Side-chain changes in a minibinder for a Janthinobacterium DUF4019 protein

The site on this DUF4019 domain-containing protein from Janthinobacterium posed a problem of mixed chemistry. Aromatic and aliphatic groups on its strands and loops lay beside arginine and lysine, so a partner had to cover nonpolar surface while accommodating charge.

Target sequence: MKKIGLLSLAVLLGACDIHFGSFANDWKTADAATDVFHQYAAQGKFSAMYGMGSALMKQQQTEQEFVQAAEQGMQIYGPMKVARQLRAACFPNQVRLLYQTDFQNGKATEKLVWQVRGNKAELISYQVEPGEVDLDSLPDSSCSK

Starting binder, a 74-residue minibinder: MSPEEREELAELARVRFAELIKENGLEDYFAENPRKREDFLGVVIYNVLKGREPDDIFKEYVLGYLNPDSIFLR

Here is the predicted structure of the unmutated complex.
């Protein structure tokens, strides 16, 4: 029977706020947040999309700037029709998602970066580029390893 | 796997992780971000225990995290 090592193991388990490399729950959390984000976009609820942002994102971009960009995008692309996740990369407390999204008037590639802590996701970054991405140029998804 | 084998693999992973930090010039970064160091070590140990090579894990997770465009590049 050892030992003080069991107390040390409890201390190590206390330090196990660290992730042990399974990201399935973080990926699900980010997926759910993206679904809500896309629902808001389809409804034209651009202030609600901004409300999903992290404090860091909100320090870098005002709600007015975000809403104006989203309104311009809606005028150009029209409403969203379908979005497909192409890739996901998971890291401690962060999920990066790549989507191919078809709008009424065109296609775009969406990059979303979510900060995930517990069951809550906050948007760090949202970037939209016209067109499609070459799937052969992308690494494999890494979230379910 | 026995608890003893698990601890041996975890120790090998810790040693290799520290070497990879040095080889990639990340000593200062992780000194300034000790929580991130702890988190990524956990990722490396978890995956080593599943039979993956620590160098591949480090490239995928640590180097991928530090390159904000990594999901788009290959």
């Amino acid at each position: 029977m050892k030992k003080i090592g069991l107390l040390s193991l409890a201390v190590l388990l206390g330090a196990c706020d660290i992730h042990f490399g399974s990201f399935a729950n973080d990926w699900k959390t980010a997926d759910a947040a993206t679904d809500v984000f896309h629902q808001y976009a389809a409804q034209g609820k651009f202030s609600a999309m901004y409300g999903m942002g992290s404090a860091l994102m909100k320090q870098q971009q005002t709600e007015q700037e975000f809403v104006q960009a989203a309104e311009q995008g809606m005028q150009i692309y029209g409403p969203m029709k379908v979005a497909r996740q192409l890739r996901a990369a998971c890291f401690p407390n962060q999920v990066r998602l790549l989507y191919q999204t078809d709008f009424q008037n065109g296609k775009a590639t969406e990059k979303l970066v979510w900060q995930v802590r517990g069951n809550k996701a906050e948007l760090i970054s949202y970037q939209v580029e016209p067109g499609e991405v070459d799937l052969d140029s992308l690494p494999d998804s890494s979230c379910s390893k | 796997m026995s608890p003893e084998e698990r601890e041996e693999l975890a120790e090998l992973a810790r040693v290799r992780f520290a070497e990879l930090i040095k080889e990639n010039g990340l000593e200062d970064y992780f000194a300034e971000n000790p929580r991130k160091r702890e988190d990524f070590l956990g990722v490396v140990i978890y995956n080593v225990l599943k039979g993956r090579e620590p160098d591949d894990i480090f490239k995928e997770y640590v180097l991928g995290y530090l390159n904000p465009d990594s999901i788009f590049l290959r």

All structures and effects reported here came from computational prediction, and none was measured. Each mutant was made from the template, meaning the best design so far, and compared with it.

Initially, the binder's third helix lay against target Phe23 and Pro92, and its fourth reached Phe91, Ser142 and Lys145. Its C-terminal loop crossed the strands bearing target Arg96, Leu98 and Lys111. Changed residues below always belong to the binder.

1. According to the prediction, the mutant combining Glu60 to Arg, Asp69 to Tyr and Phe72 to Gln bound far worse than the template. Glu60 had formed a salt bridge with target Lys145, Phe72 had rested against target Leu98 and Lys111, and Asp69 had no stable partner. Charge reversal and lost nonpolar surface were plausible causes, but the mutant could not be placed reliably, and the changes could not be separated.

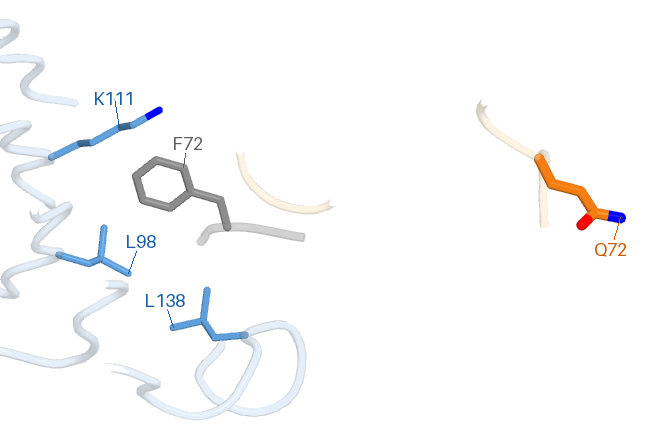
Phe72 to Gln, overlaid on the template's pose near target Leu98, Lys111 and Leu138, with the old side chain gray, the new one orange and target residues blue. These views use one predicted model apiece and draw its polar contacts as dashes; the description keeps to bonds found in a majority of the models.

2. In terms of predicted binding, Arg35 to Ser was neither a gain nor a loss. Neither side chain at this third-helix position made lasting contact with the target, and Arg35 was retained.

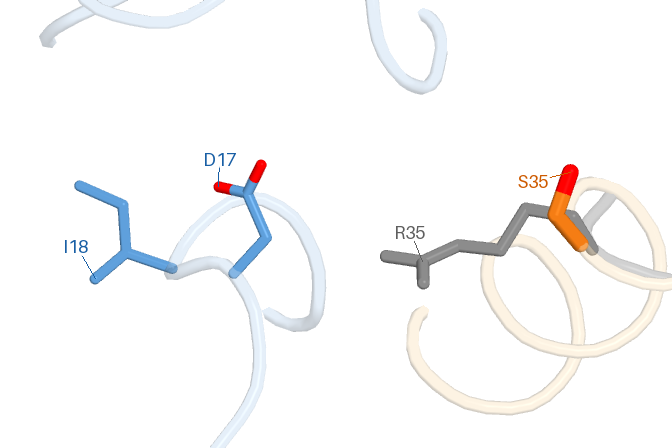
Arg35 to Ser, with target Asp17 and Ile18.

3. Leu73 to Ser, as modeled, appeared to leave binding unaffected. In the C-terminal loop, leucine had only grazed target Ser137 and Pro139, and serine brushed these and Leu138. Little hydrophobic packing seemed to be at stake, and the template stood.

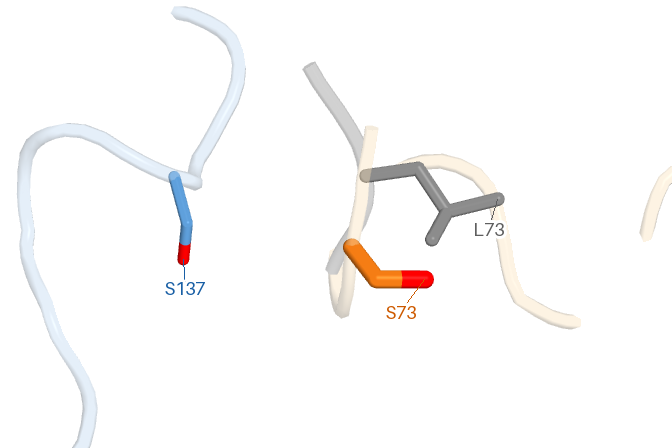
Leu73 to Ser, with target Ser137.

4. Glu60 to Met reduced predicted binding. From the fourth helix, glutamate had lain against target Ser142 and paired with Lys145, whereas methionine only skimmed target Phe91 and Ser142. Binder Arg52 was no longer near the like charge of Lys145, but any relief apparently failed to repay the lost salt bridge.

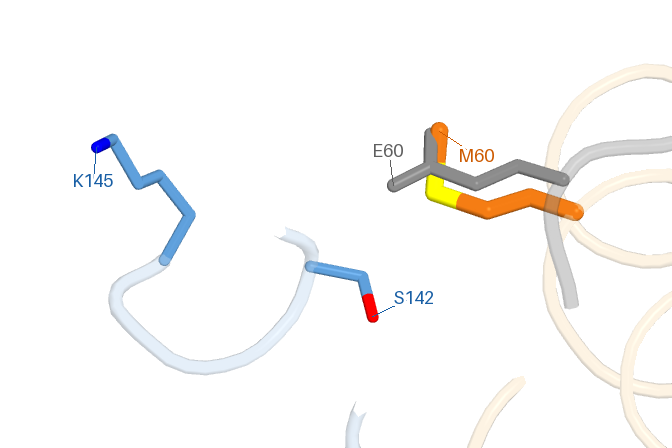
Glu60 to Met, with target Ser142 and Lys145.

5. For the Arg74 to Val mutant, the computed interface was weaker. The terminal arginine had rested on target Ser137, and the shorter valine found no steady partner. The binder shifted, bringing its Tyr46 against target Asp17 but breaking the hydrogen bond from its Tyr61 to the backbone of target Ser142.

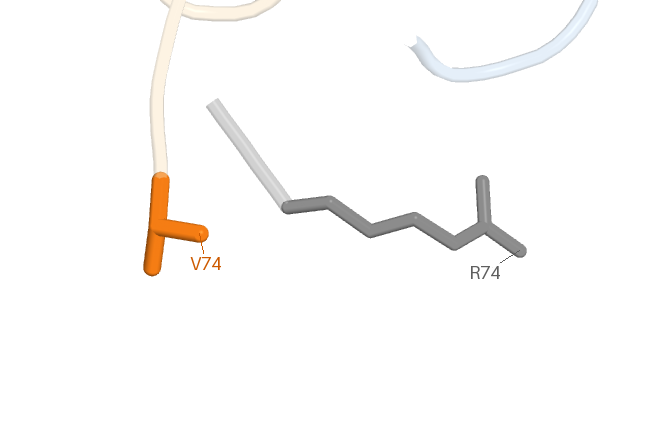
Arg74 to Val, with the old binder overlaid on the new pose and no target residue near enough to draw.

6. The prediction had Ser70 to Tyr binding better than the template. This loop serine had hydrogen-bonded to target Arg96, while tyrosine lay against target Ala89, Phe91 and Pro139. Binder Ile71 exchanged target Arg96 for Pro139, and binder Phe72 gained target Arg96 and Val113. Covering a nonpolar patch with a ring apparently outweighed the hydrogen bond, and this mutant became the template.

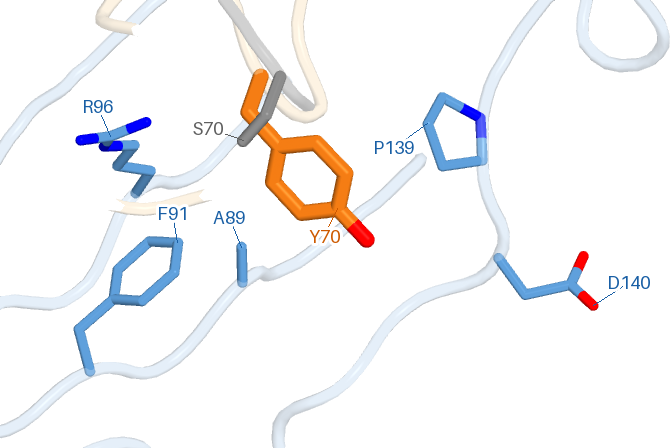
Ser70 to Tyr, with target Ala89, Phe91, Arg96, Pro139 and Asp140.

7. In terms of predicted binding, Arg14 to Met, Tyr46 to Phe and Phe72 to Leu were together a large step backward. Leu72 kept target Leu98 and Lys111 but lacked the ring's contacts with Arg96 and Val113. Phe46 added target Phe20 to Gly21, and position 14 went from brushing target Leu13 to resting on Ile4. The binder moved and lost its Glu60 salt bridge, though no single change could be blamed.

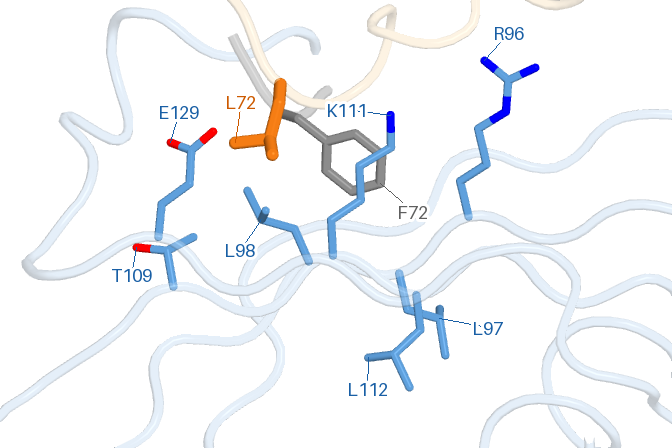
Phe72 to Leu, with target residues including Arg96, Leu98 and Lys111.

8. Modeled together, Lys36 to Ile, Val43 to Ile and Arg74 to Glu appeared to leave binding as it was. Position 36 traded a hydrogen bond to the backbone of target Pro92 for packing against that residue. Ile43 met target Phe20, Phe23 and Pro92, as valine had, and Glu74 loosened the contact with target Ser137. Gains and losses may have cancelled, and none of the changes was kept.

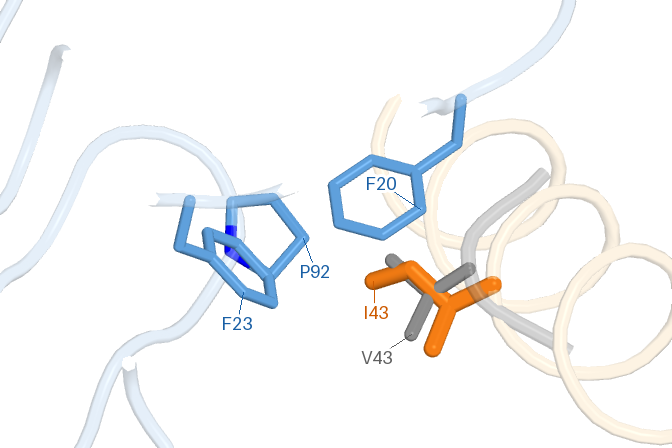
Val43 to Ile, with target Phe20, Phe23 and Pro92.

9. Gly64 to Thr sharply reduced predicted binding. This fourth-helix glycine had hydrogen-bonded through its backbone to target Arg96. Threonine instead pressed against target Phe91, while binder Glu60 lost its contact with target Ser142 and Tyr61 its hydrogen bond there. A branched side chain probably kept the helix from approaching closely.

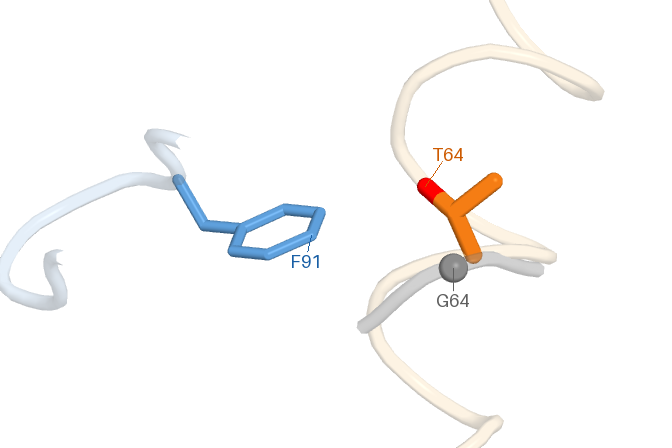
Gly64 to Thr, with target Phe91.

10. For the Leu73 to Met mutant, the modeled interface was stronger. Methionine touched target Lys111 and Leu138 only lightly, much as leucine had. Binder Ile71 regained target Arg96 but left Ala88, and binder Asp39 left target Phe20. These contacts did not clearly explain the gain, but Met73 was carried forward.

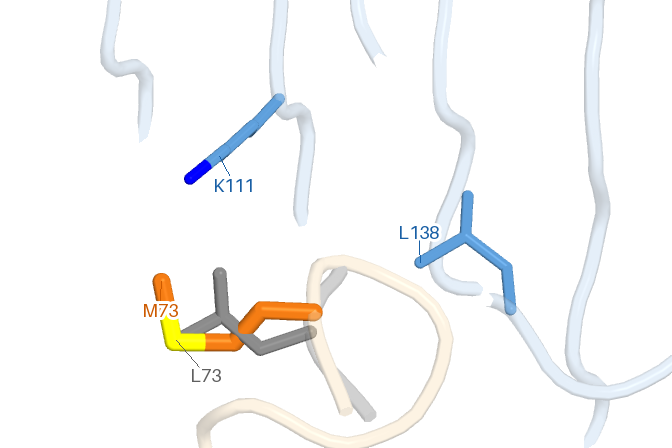
Leu73 to Met, with target Lys111 and Leu138.

11. According to the prediction, the mutant with Asn24 to His, Val44 to Phe and Met73 to Gln bound better than the template. Positions 24 and 44 made no stable target contact before or after, and Gln73 kept methionine's light contacts. Elsewhere, binder Val43 met target Phe20, Tyr46 hydrogen-bonded to the backbone of target Gly21, and Glu60 settled against target Lys145. The benefit seemed indirect and could not be assigned to one change, and all three entered the template.

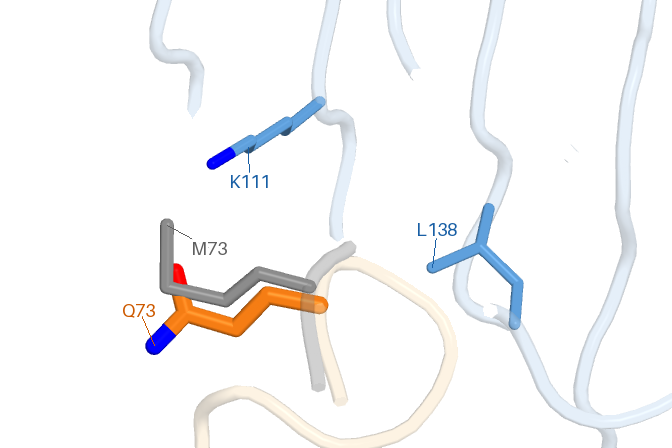
Met73 to Gln, with target Lys111 and Leu138.

12. For predicted binding, Val43 to Tyr was a large setback. From the third helix, valine had fitted against target Phe20, Phe23 and Pro92, and tyrosine lost Phe20. The bond from binder Tyr46 to target Gly21 also disappeared, as did the packing of Tyr61 against target Ser142. The ring was probably too large for a space that had accepted isoleucine.

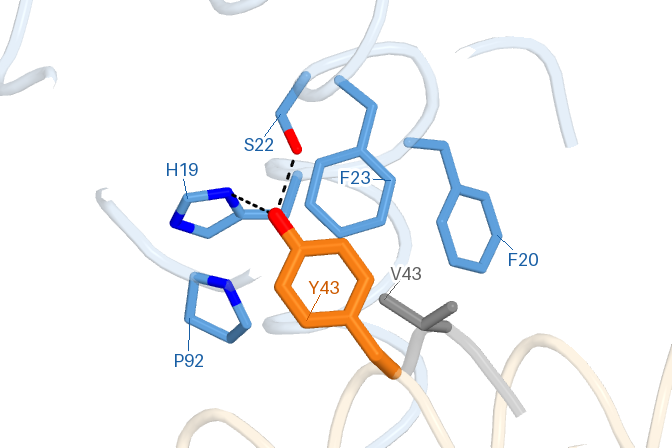
Val43 to Tyr, with target His19, Phe20, Ser22, Phe23 and Pro92.

13. In the model, Asp39 to Asn appeared to impair binding. Both side chains lay against target Pro92 from the third helix, but binder Tyr46 lost its hydrogen bond to target Gly21. The contacts did not reveal why removing the charge mattered.

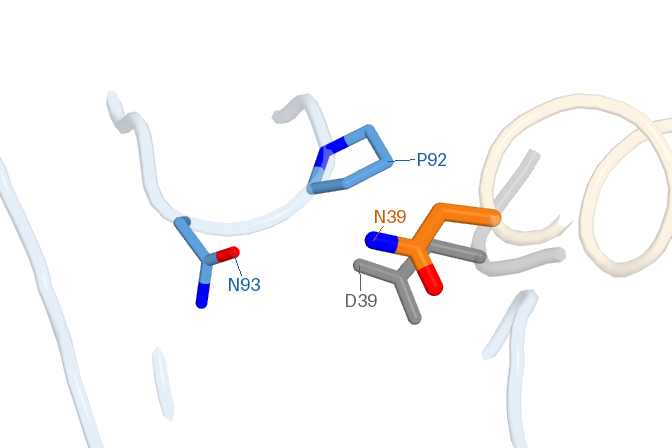
Asp39 to Asn, with target Pro92 and Asn93.

14. Ile71 to Phe lowered predicted binding. In the loop, isoleucine had spanned target Arg87, Ala89, Arg96 and Pro139, and phenylalanine exchanged Pro139 for Ala88. Binder Tyr70 gained a backbone hydrogen bond to target Arg96 but left Ala89, suggesting that the larger ring disturbed its neighbor's fit.

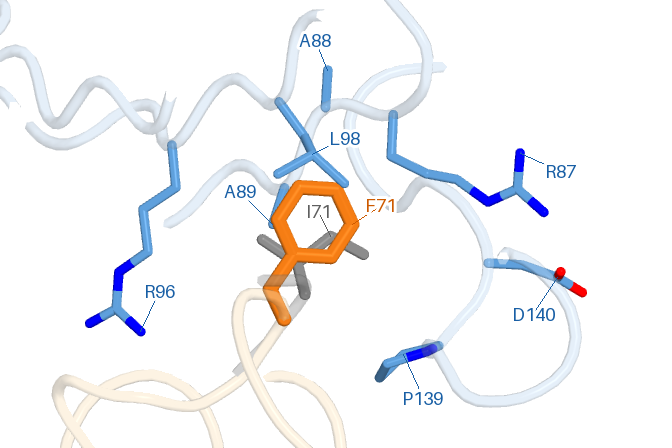
Ile71 to Phe, with target residues including Arg87, Ala88, Ala89, Arg96 and Pro139.

15. For the Phe72 to Tyr mutant, the computed interface bound less well. The ring kept target Arg96, Leu98 and Lys111 and gained a hydrogen bond to the backbone of Leu112, but lost Val113. Binder Ile71 also exchanged target Arg96 for Ala88. The new bond apparently did not compensate for fitting a hydroxyl into this largely nonpolar space.

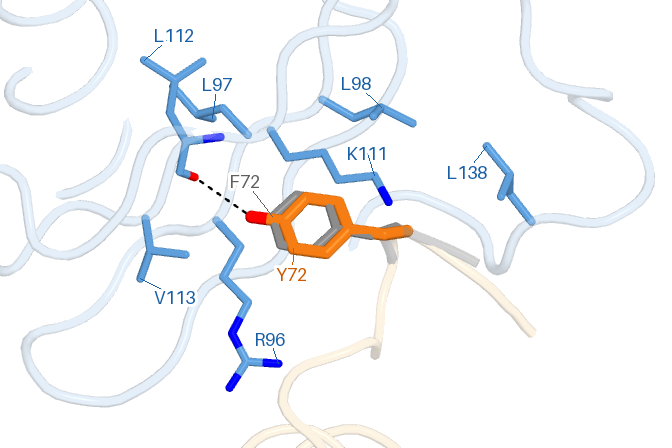
Phe72 to Tyr, with target residues including Arg96, Leu98, Lys111, Leu112 and Val113.

16. Ile71 to Pro was predicted to bind worse than the template. Proline kept target Arg87, Ala89 and Arg96 but, like phenylalanine, lost Pro139, suggesting that this contact mattered. Binder Tyr70 and Arg74 gained hydrogen bonds to target Arg96 and Asp136, respectively, while Tyr46 lost its bond to target Gly21 and Tyr61 its packing against target Ser142.

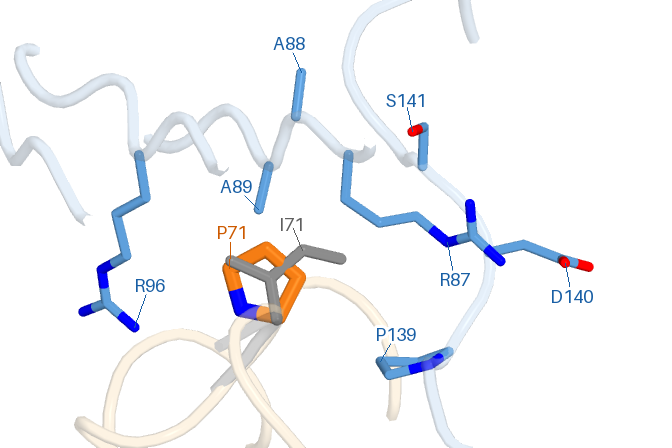
Ile71 to Pro, with target residues including Arg87, Ala89, Arg96 and Pro139.

17. In terms of predicted binding, Arg14 to Glu, Glu38 to Ser and Tyr70 to Leu together fell far behind the template. Arg14 had rested on target Cys16, Glu38 had grazed target Ala15, and Tyr70 had covered target Ala89, Phe91 and Pro139. None of the replacements held a steady contact, and the binder shifted. Losing the ring was a likely contributor, although this mutant did not isolate it.

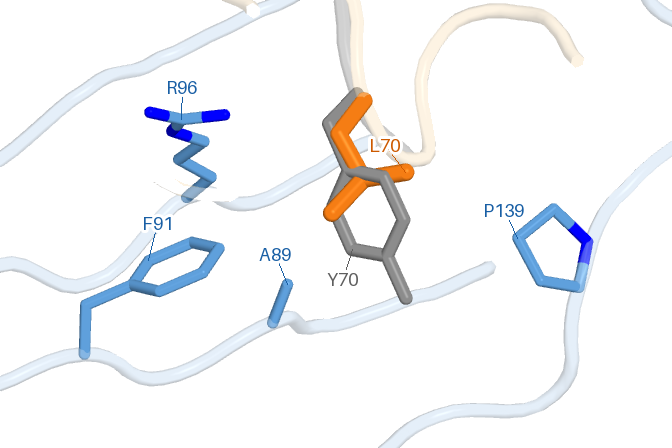
Tyr70 to Leu, with target Ala89, Phe91, Arg96 and Pro139.

18. Modeled jointly, Arg14 to Trp, Phe72 to Asp and Arg74 to Thr appeared to impair binding severely. Trp14 left target Cys16 and merely brushed Gly5, Thr74 lost target Ser137, and the binder moved. Asp72 lost target Arg96 and Val113 and placed a charge beside Leu98. That was probably costly even with target Lys111 nearby, but its share of the loss was unknown.

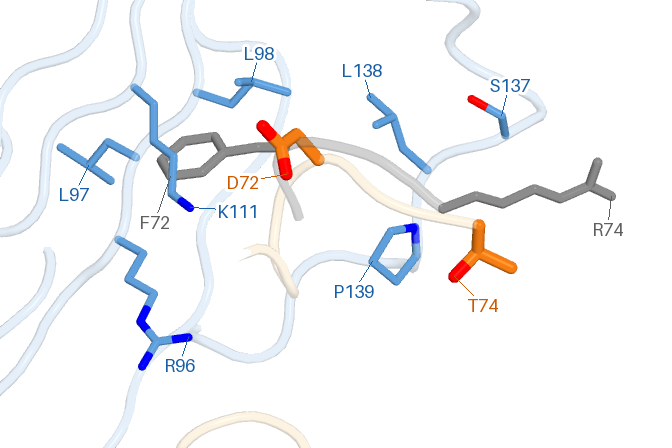
Phe72 to Asp and Arg74 to Thr, with target residues including Arg96, Leu98, Lys111 and Ser137.

19. Val15 to Ala left predicted binding essentially as it was. Neither residue engaged the target steadily from this position in the first helix, and valine was retained.

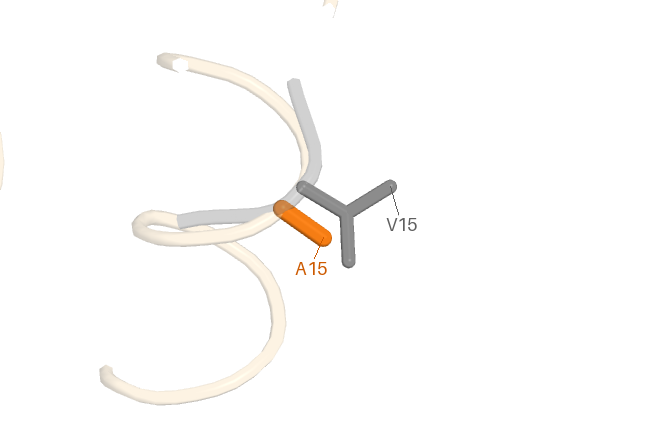
Val15 to Ala, with no target residue near enough to draw.

The best design overall was mutant 11, which differed from the start by His24, Phe44, Tyr70 and Gln73. Its interface was modeled with confidence, and it was predicted to bind far better than the starting binder.

Final sequence: MSPEEREELAELARVRFAELIKEHGLEDYFAENPRKREDFLGVFIYNVLKGREPDDIFKEYVLGYLNPDYIFQR

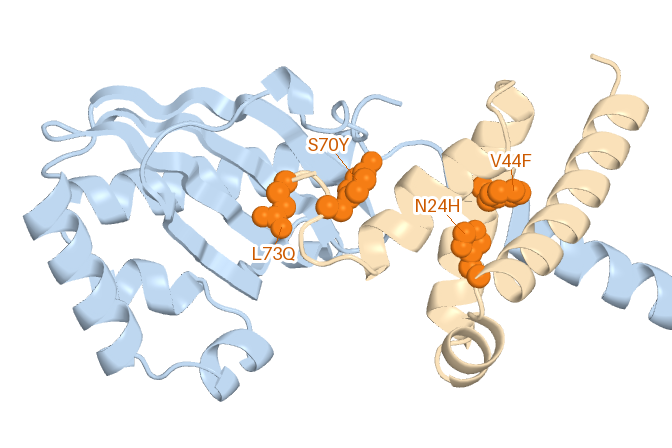
The final complex, with the target pale blue, the binder pale orange and side chains differing from the start as orange spheres.

The predictions favored a closely fitted, largely nonpolar C-terminal loop. This meant tyrosine at binder position 70 over target Ala89, Phe91 and Pro139, isoleucine at 71 reaching target Pro139, and phenylalanine at 72 against target Leu98 and Val113. In the helices, they favored a small aliphatic residue at 43 beside target Phe20, Phe23 and Pro92, aspartate at 39, glutamate at 60 to pair with target Lys145, and glycine at 64 for a backbone bond to target Arg96. Binder positions 15, 35 and 73 tolerated smaller side chains.

The predictions disfavored bulk at 64, an aromatic ring at 43 or 71, proline at 71, a hydroxyl on the ring at 72, the uncharged replacements tried at 39 and 60, and valine in place of Arg74. Across the loop, extra hydrogen bonds did not appear to make up for lost nonpolar fit.